The target was a YbaB/EbfC DNA-binding family protein from Nocardia.

Target sequence: MANETLKTDLADLLETVNDQIRSLEEAHRQRAQLTATASVYEGRVRVTVNADSVVVQTRFADDIDDLTFSEIAEGVTAAAQAAAAEVTRRAEKLIEPMRRARSRLPTLSDLVEGLPDLQTKVPEPVRAPTDVPVTPGRARSEEPRDHVTGIDRSFRNARIFDDGR

Starting minibinder sequence: SFEDLKEQLEEADSPEELGRAMYDIGEYFQEEFVENLDAAAADYDAGDAEFGRLLVGIFRQALLRMQGLRDRFDEWLEREQQ

Here is the predicted structure of the unmutated complex.
Amino acid sequence: MANETLKTDLADLLETVNDQIRSLEEAHRQRAQLTATASVYEGRVRVTVNADSVVVQTRFADDIDDLTFSEIAEGVTAAAQAAAAEVTRRAEKLIEPMRRARSRLPTLSDLVEGLPDLQTKVPEPVRAPTDVPVTPGRARSEEPRDHVTGIDRSFRNARIFDDGR
Amino acid sequence: SFEDLKEQLEEADSPEELGRAMYDIGEYFQEEFVENLDAAAADYDAGDAEFGRLLVGIFRQALLRMQGLRDRFDEWLEREQQ
């Protein structure tokens, strides 16, 4: 006679795994559809990025000629970074429940010998810096500090739009 | 497939059939763990590592749970053979 409690617990495990996979796949599909739009200079420069933070649209208002070319260039960078931050935030919100649940459990290496380790094979990604790259052959203190300071002041006026997708 | 495993488990009526279903479920989880770990490692620089890590993590937790269930099965089987 089979152990009915063991059979039930095994069936529950199968359903739990299936439900978790379906939830993760849905979150991944929803992430792939995410976009975010940000603007600077009171809407004169507007940038939209996709879930990979790739720019998919840049738009200028009719009064874009109120800006210098330097301001337009800085505005596009600022709006793109603001949009990328927002799409990243929305993407992280989709997977946050699953990430939190995983952090509470012991490592597999203690219990199942011979399986490869997740952290060794697929470490957590390192975020790339957003600082302006240092130009070779120039003194570090002459260029990036002034540009970064200007960007910081410009970026705090960026607006986020909800595209509803 | 998942549906085949679920049906096999539901139809298991003997210690041998339950042990076979448990073995097949464990092999499925282990194969998926390794396959998805390799896929995630191959795609790491493509920017989708978080999804891959979470997917592998699901099968990791399944394997941890299976170890406990296998221990309970072995204890039960020893009692049946008294």
């Amino acid at each position: 006679m089979a152990n009915e409690t063991l059979k039930t617990d095994l069936a529950d495990l199968l359903e739990t795994v299936n439900d978790q996979i379906r939830s993760l796949e849905e979150a991944h599909r929803q992430r792939a559809q995410l976009t975010a739009t940000a603007s600077v200079y009171e809407g004169r420069v507007r940038v939209t990025v996709n879930a990979d933070s790739v720019v998919v649209q840049t738009r200028f208002a009719d009064d874009i000629d109120d800006l210098t070319f330097s301001e337009i260039a800085e505005g596009v960078t600022a709006a793109a970074q603001a949009a990328a931050a927002e799409v990243t935030r929305r993407a992280e919100k989709l997977i946050e429940p699953m990430r939190r649940a995983r952090s509470r459990l012991p490592t597999l290496s203690d219990l199942v010998e011979g399986l490869p380790d997740l952290q060794t094979k697929v470490p957590e990604p390192v975020r790339a810096p957003t600082d302006v790259p240092v130009t070779p052959g120039r003194a570090r203190s002459e260029e990036p500090r002034d540009h970064v300071t200007g960007i910081d002041r410009s970026f705090r006026n960026a607006r986020i739009f909800d595209d509803g997708r | 497939s998942f549906e085949d495993l679920k049906e096999q488990l539901e139809e298991a009526d003997s210690p041998e059939e339950l042990g076979r279903a448990m073995y097949d479920i464990g092999e499925y989880f282990q194969e998926e763990f390794v396959e998805n770990l390799d896929a995630a490692a191959a795609d790491y620089d493509a920017g989708d590592a978080e999804f891959g890590r979470l997917l592998v993590g699901i099968f990791r937790q399944a394997l941890l749970r299976m170890q406990g269930l296998r221990d309970r099965f072995d204890e039960w089987l020893e009692r049946e053979q008294q």

All structures and effects on binding were computational predictions, not measurements.

## Round 1

The complex formed with the binder bearing L9S+A12H+M22F+I58R was predicted to be far looser than with the starting sequence. The variant could not be placed reliably, so its contacts were unknown. Binder Leu9 and Ile58 had lain against largely nonpolar patches around target Leu10 and Ile21, respectively, which plausibly suited neither serine nor arginine.

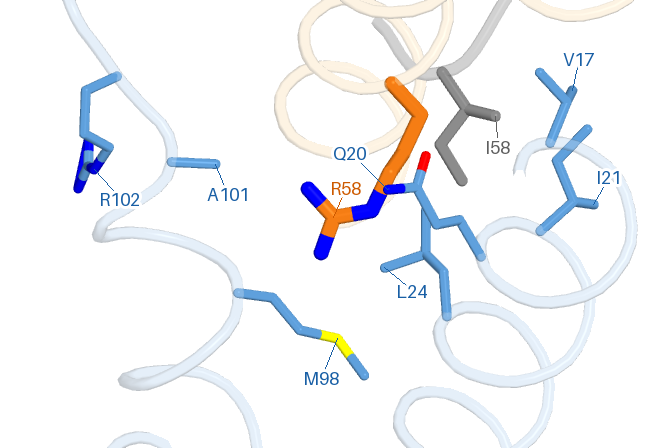
I58R near target Gln20, Ile21 and Leu24, with the old side chain gray, the new one orange and target residues blue. Throughout, dashed lines are the polar contacts of just the one model drawn; the text follows the consensus of the predictions, so the two can differ.

## Round 2

Versus the parent sequence, still the starting design, M22S+V56Q was predicted to bind worse. Serine kept little of the methionine's contact with target Leu10, while glutamine replaced packing against target Leu118 with a hydrogen bond to its backbone. That bond apparently did not repay the lost nonpolar contact.

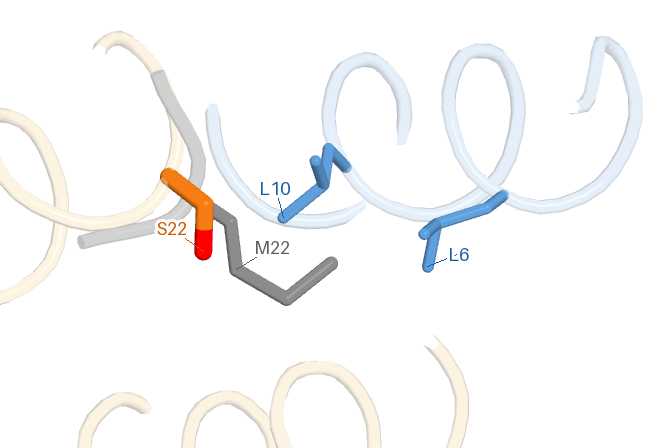
M22S beside target Leu6 and Leu10.

## Round 3

The Y44E+Q61G variant was expected to leave the binder about as able to bind the target. Glutamate gave up the tyrosine's packing and hydrogen bonds along the target's Val122–Glu124 stretch, and glycine scarcely reached target Leu105. These contacts seemed dispensable, or were offset by new packing from binder Phe51 and Leu54.

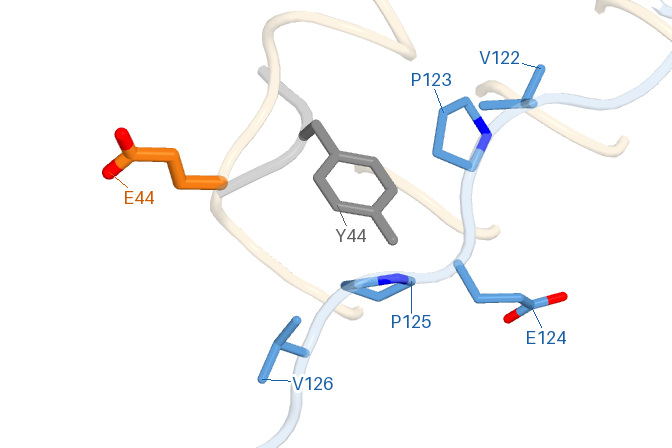
Y44E beside target Val122, Pro123 and Glu124.

## Round 4

The computed effect of A12M+I25M+A40F+V56I on binding was roughly neutral. Binder Met12 kept the backbone hydrogen bond to target Lys7, and binder Met25 reached target Leu13 as well as Leu10 and Leu14. Binder position 40 switched from target Val122 to Leu24 and His28, while binder Ile56 had no lasting partner. Gains and losses may have cancelled.

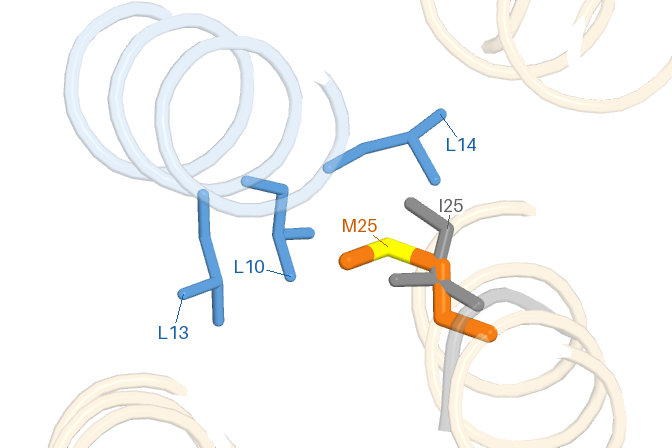
I25M among target Leu10, Leu13 and Leu14, with the old binder overlaid on the new pose.

## Round 5

With L9E+F33I, the modelled complex was about as tight as with the parent sequence. Glutamate lost the leucine's contacts with target Lys7 but lay against target Leu10, Ala11 and Leu14. Binder position 33 exchanged target Leu115 and Pro116 for Leu108, perhaps an even trade of nonpolar partners.

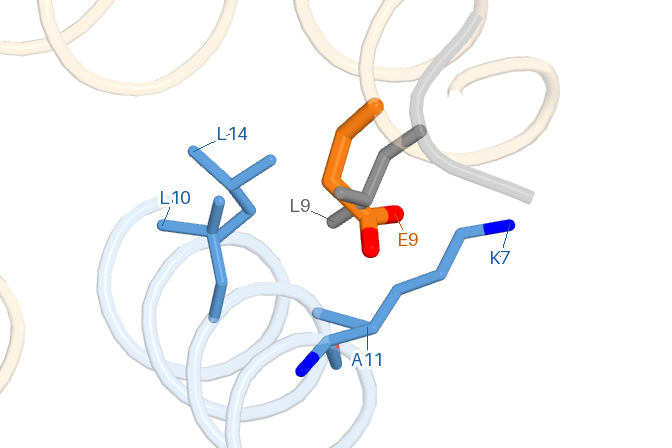
L9E beside target Lys7, Leu10, Ala11 and Leu14.

## Round 6

Against the parent sequence, F29V+E50D+I58F+R72T was predicted to bind worse. Salt bridges from binder Glu50 and Arg72 to target Arg99 and Asp9 disappeared. Of their former partners, binder position 29 kept only target Val17, and binder position 58 only target Gln20. Lost charge pairing and thinner packing could both have contributed.

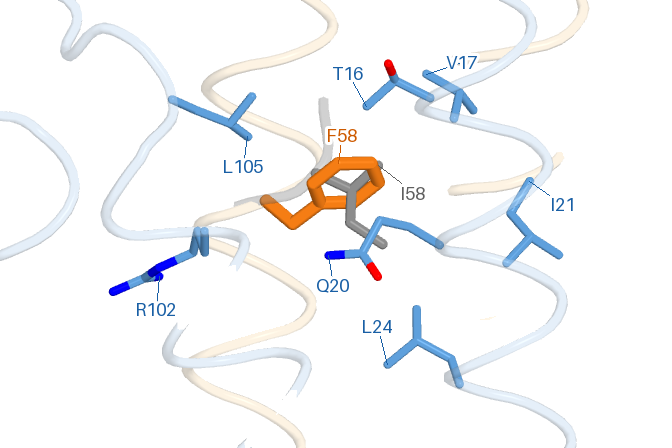
I58F near target Gln20, Ile21 and Leu24.

## Round 7

The L55N+V56T+L64E+E80D mutations were expected to leave the binder less able to bind. Binder Asn55 and Glu64 brought polar groups against target Leu24 and Leu108, and binder positions 56 and 64 lost their hold on target Leu118 and Leu111. Leucine side chains offer no hydrogen bonds to replace those with water, a likely source of the penalty.

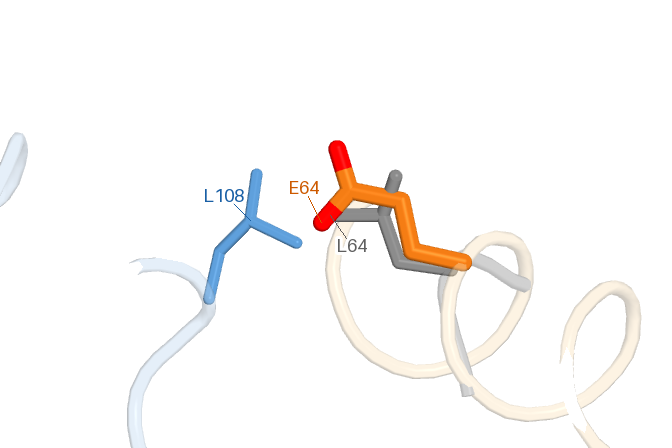
L64E beside target Leu108, with the old binder overlaid on the new pose.

## Round 8

The predicted effect of L18Q+I25W on binding was strongly negative. Glutamine gained a hydrogen bond to target Asn3, and tryptophan kept the isoleucine's partners, target Leu10 and Leu14, so local contacts did not explain the drop. Losses elsewhere, including binder Glu10's backbone hydrogen bond to target Lys7, suggested a shifted fit, possibly from the bulky ring.

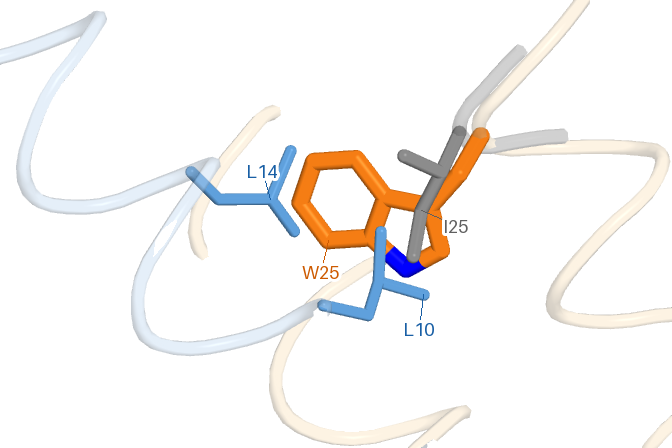
I25W beside target Leu10 and Leu14, with the old binder overlaid on the new pose.

## Round 9

The binder bearing F2I+F33A was predicted to form a tighter complex, and it became the parent sequence. Isoleucine kept contact with target Leu14 and Asn18 but left Glu15, while alanine met target Leu108 in place of Leu115 and Pro116. Binder Leu5 and Lys6 now reached target Leu14, and binder Gln30 reached target Val112. Removing two rings may have let neighboring residues settle closer, although neither mutation was tested alone. Contact with target Leu108 was probably not the whole explanation, since F33I had also made it in a neutral round.

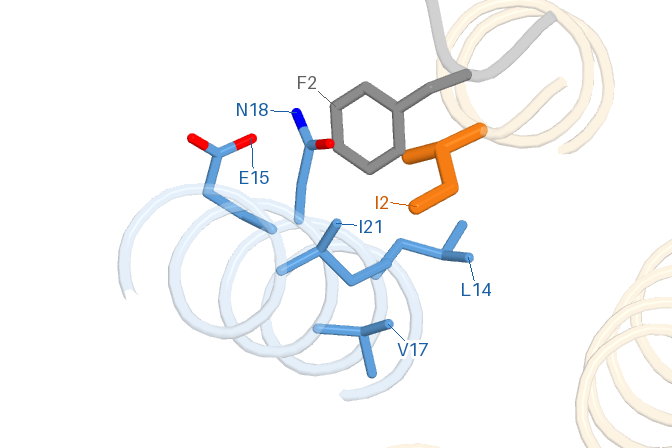
F2I near target Leu14, Glu15 and Asn18.

## Round 10

Versus the new parent sequence, L55F+R72S was computed to bind worse. Phenylalanine stayed on target Leu24 but traded nonpolar Ile21 for charged Glu25. Serine lost the arginine's packing on target Leu6 and its salt bridge to target Asp9, echoing round 6 and suggesting that this arginine mattered.

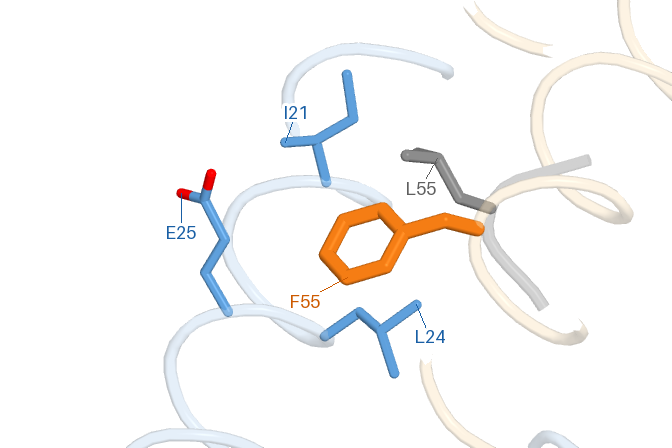
L55F beside target Ile21, Leu24 and Glu25.

## Round 11

The F29L+V56N+F59S+F73R variant was expected to be far less able to bind the target. Binder Phe29 and Phe59 had together covered target Leu13, Leu14, Val17 and Ile21; their replacements managed only a glancing contact with Val17. Uncovering this hydrophobic helix face seemed the likeliest cause, though the new arginine also set a charge beside target Leu6.

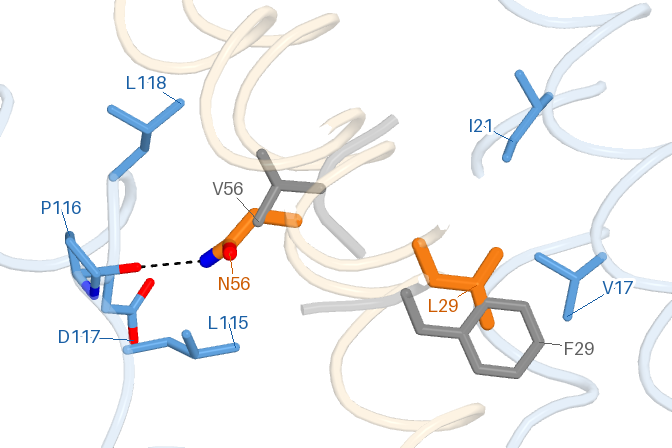
F29L+V56N with target Val17, Ile21 and Leu118, the old binder overlaid on the new pose.

## Round 12

The modelled effect of D13E+I25M on binding was about neutral. Binder position 13 stayed at the fringe of the interface, and methionine added target Leu10 to the existing Leu14 contact. As in round 4, a flexible nonpolar side chain appeared tolerated here without evident benefit.

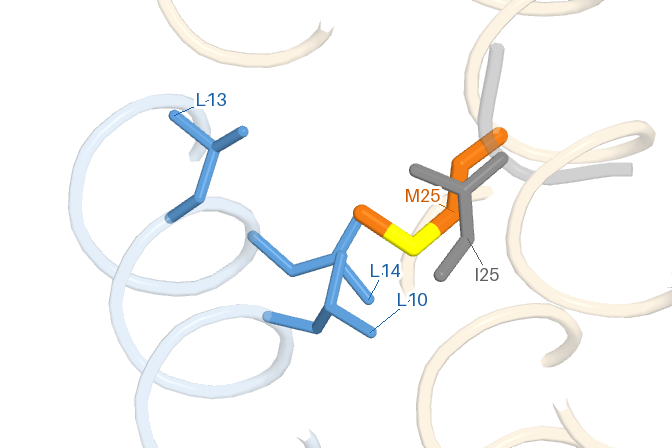
I25M beside target Leu10, Leu13 and Leu14.

## Round 13

With V34I+L37E+R60I+F73Y, the complex was predicted to be tighter than with the parent sequence, and all four mutations were carried forward. Binder Ile60 gave up the arginine's hydrogen bonds to the target backbone and nestled among target Leu105, Pro106, Leu108 and Leu111, a nonpolar patch that plausibly preferred an uncharged partner. Binder Ile34 and Tyr73 retained target Leu115 and Leu6, respectively. Binder Glu37 kept target Leu108 but lost Leu118 and sat near the like-charged Asp117. No single mutation could be credited.

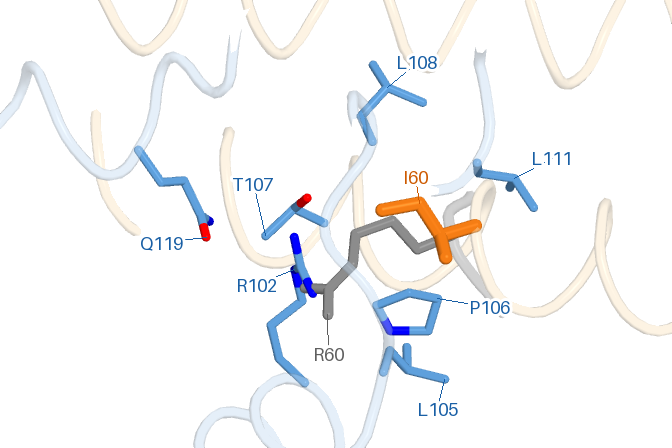
R60I among target Leu105, Pro106, Leu108 and Leu111.

## Round 14

Relative to this parent sequence, E37Y+R53Y was predicted to bind worse. Binder position 37 shed its apparent repulsion with target Asp117 and moved from target Leu108 to Leu118. Binder position 53 kept its backbone hydrogen bond to target Arg102 but exchanged Gln119 for Val122. The contacts offered no clear cause.

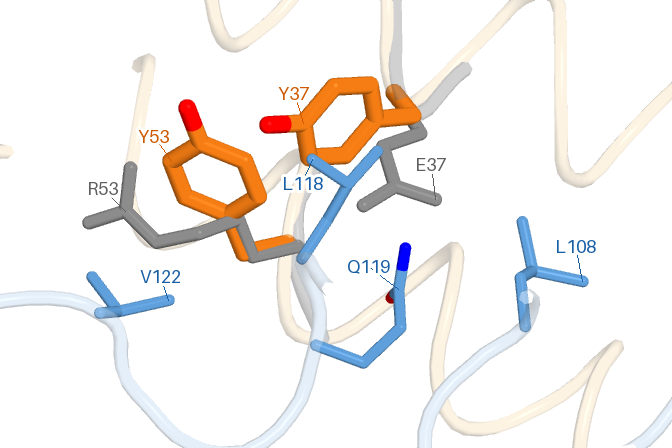
E37Y+R53Y near target Leu108, Leu118, Gln119 and Val122.

## Round 15

The E37Q+G57Y mutations were expected to leave the binder less able to bind. Glutamine kept target Leu108 and added Leu118 and a hydrogen bond to the Gln119 backbone, while tyrosine pressed against target Ala101, Arg102 and Leu105. The ring may have displaced target Arg102, which gained a salt bridge to binder Glu50 but lost its hydrogen bond with binder Arg53 and its packing with binder Leu54.

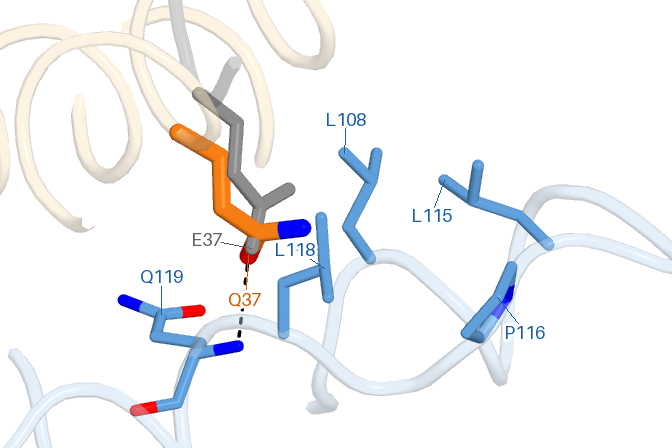
E37Q near target Leu108, Leu118 and Gln119.

## Round 16

The computed effect of E37F+A41W+L69W+W76S on binding was negative. The new aromatic side chains all found partners, with binder Trp69 spanning target Leu6, Asp9, Leu10 and Leu13. However, serine surrendered most of the packing on target Ala2 and Asn3, and binder Ala33, Ile58 and Leu63 each lost a target leucine. Added bulk may have unseated contacts elsewhere.

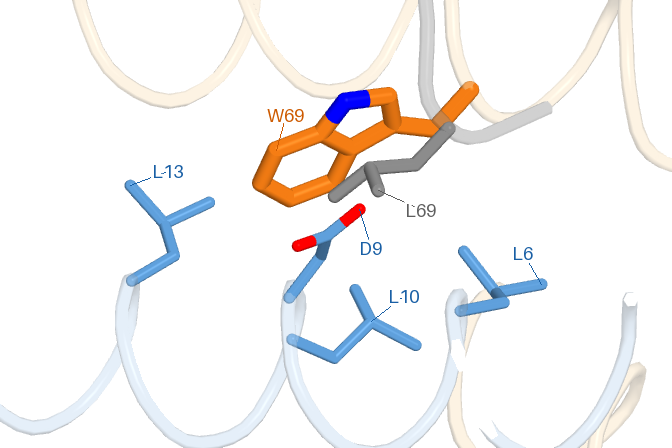
L69W beside target Leu6, Asp9, Leu10 and Leu13.

## The resulting design

The best design carried F2I+F33A+V34I+L37E+R60I+F73Y, from rounds 9 and 13, and was predicted to bind far better than the starting sequence.

Final sequence: SIEDLKEQLEEADSPEELGRAMYDIGEYFQEEAIENEDAAAADYDAGDAEFGRLLVGIFIQALLRMQGLRDRYDEWLEREQQ

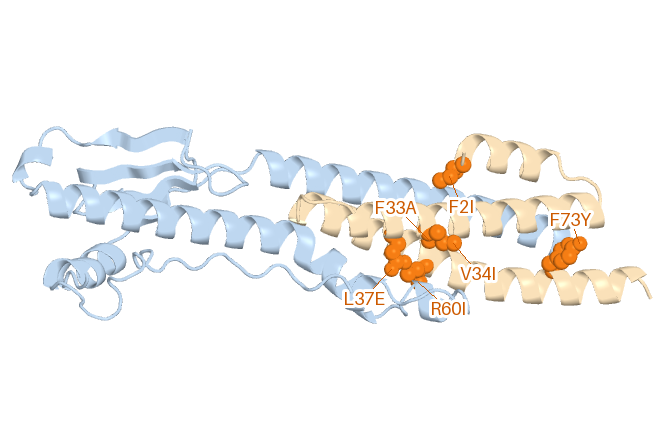
The final complex, with the target pale blue, the binder pale orange and the mutated side chains as orange spheres.

The predictions favored hydrophobic cover for the target helix from Leu6 to Leu24, supplied by aromatic binder residues Phe29, Phe51 and Phe59 and by aliphatic Met22, Ile25, Leu55 and Ile58. A second patch, target Leu105 to Leu115, suited the binder's small Ala33 and nonpolar Ile34, Ile60 and Leu64. The favored designs also had isoleucine at binder position 2 and kept salt bridges from binder Glu50 and Arg72 to target Arg99 and Asp9.

Because mutations always came in groups, the lesson at any one position remained an inference. On the binder, the predictions disfavored variants with polar replacements at positions 22, 55, 56, 58, 59 or 64, new aromatic rings at 25, 37, 55, 57, 58 or 69, or loss of Glu37 or Arg72. They generally favored preserving the existing nonpolar fit over adding bulk to reach new partners.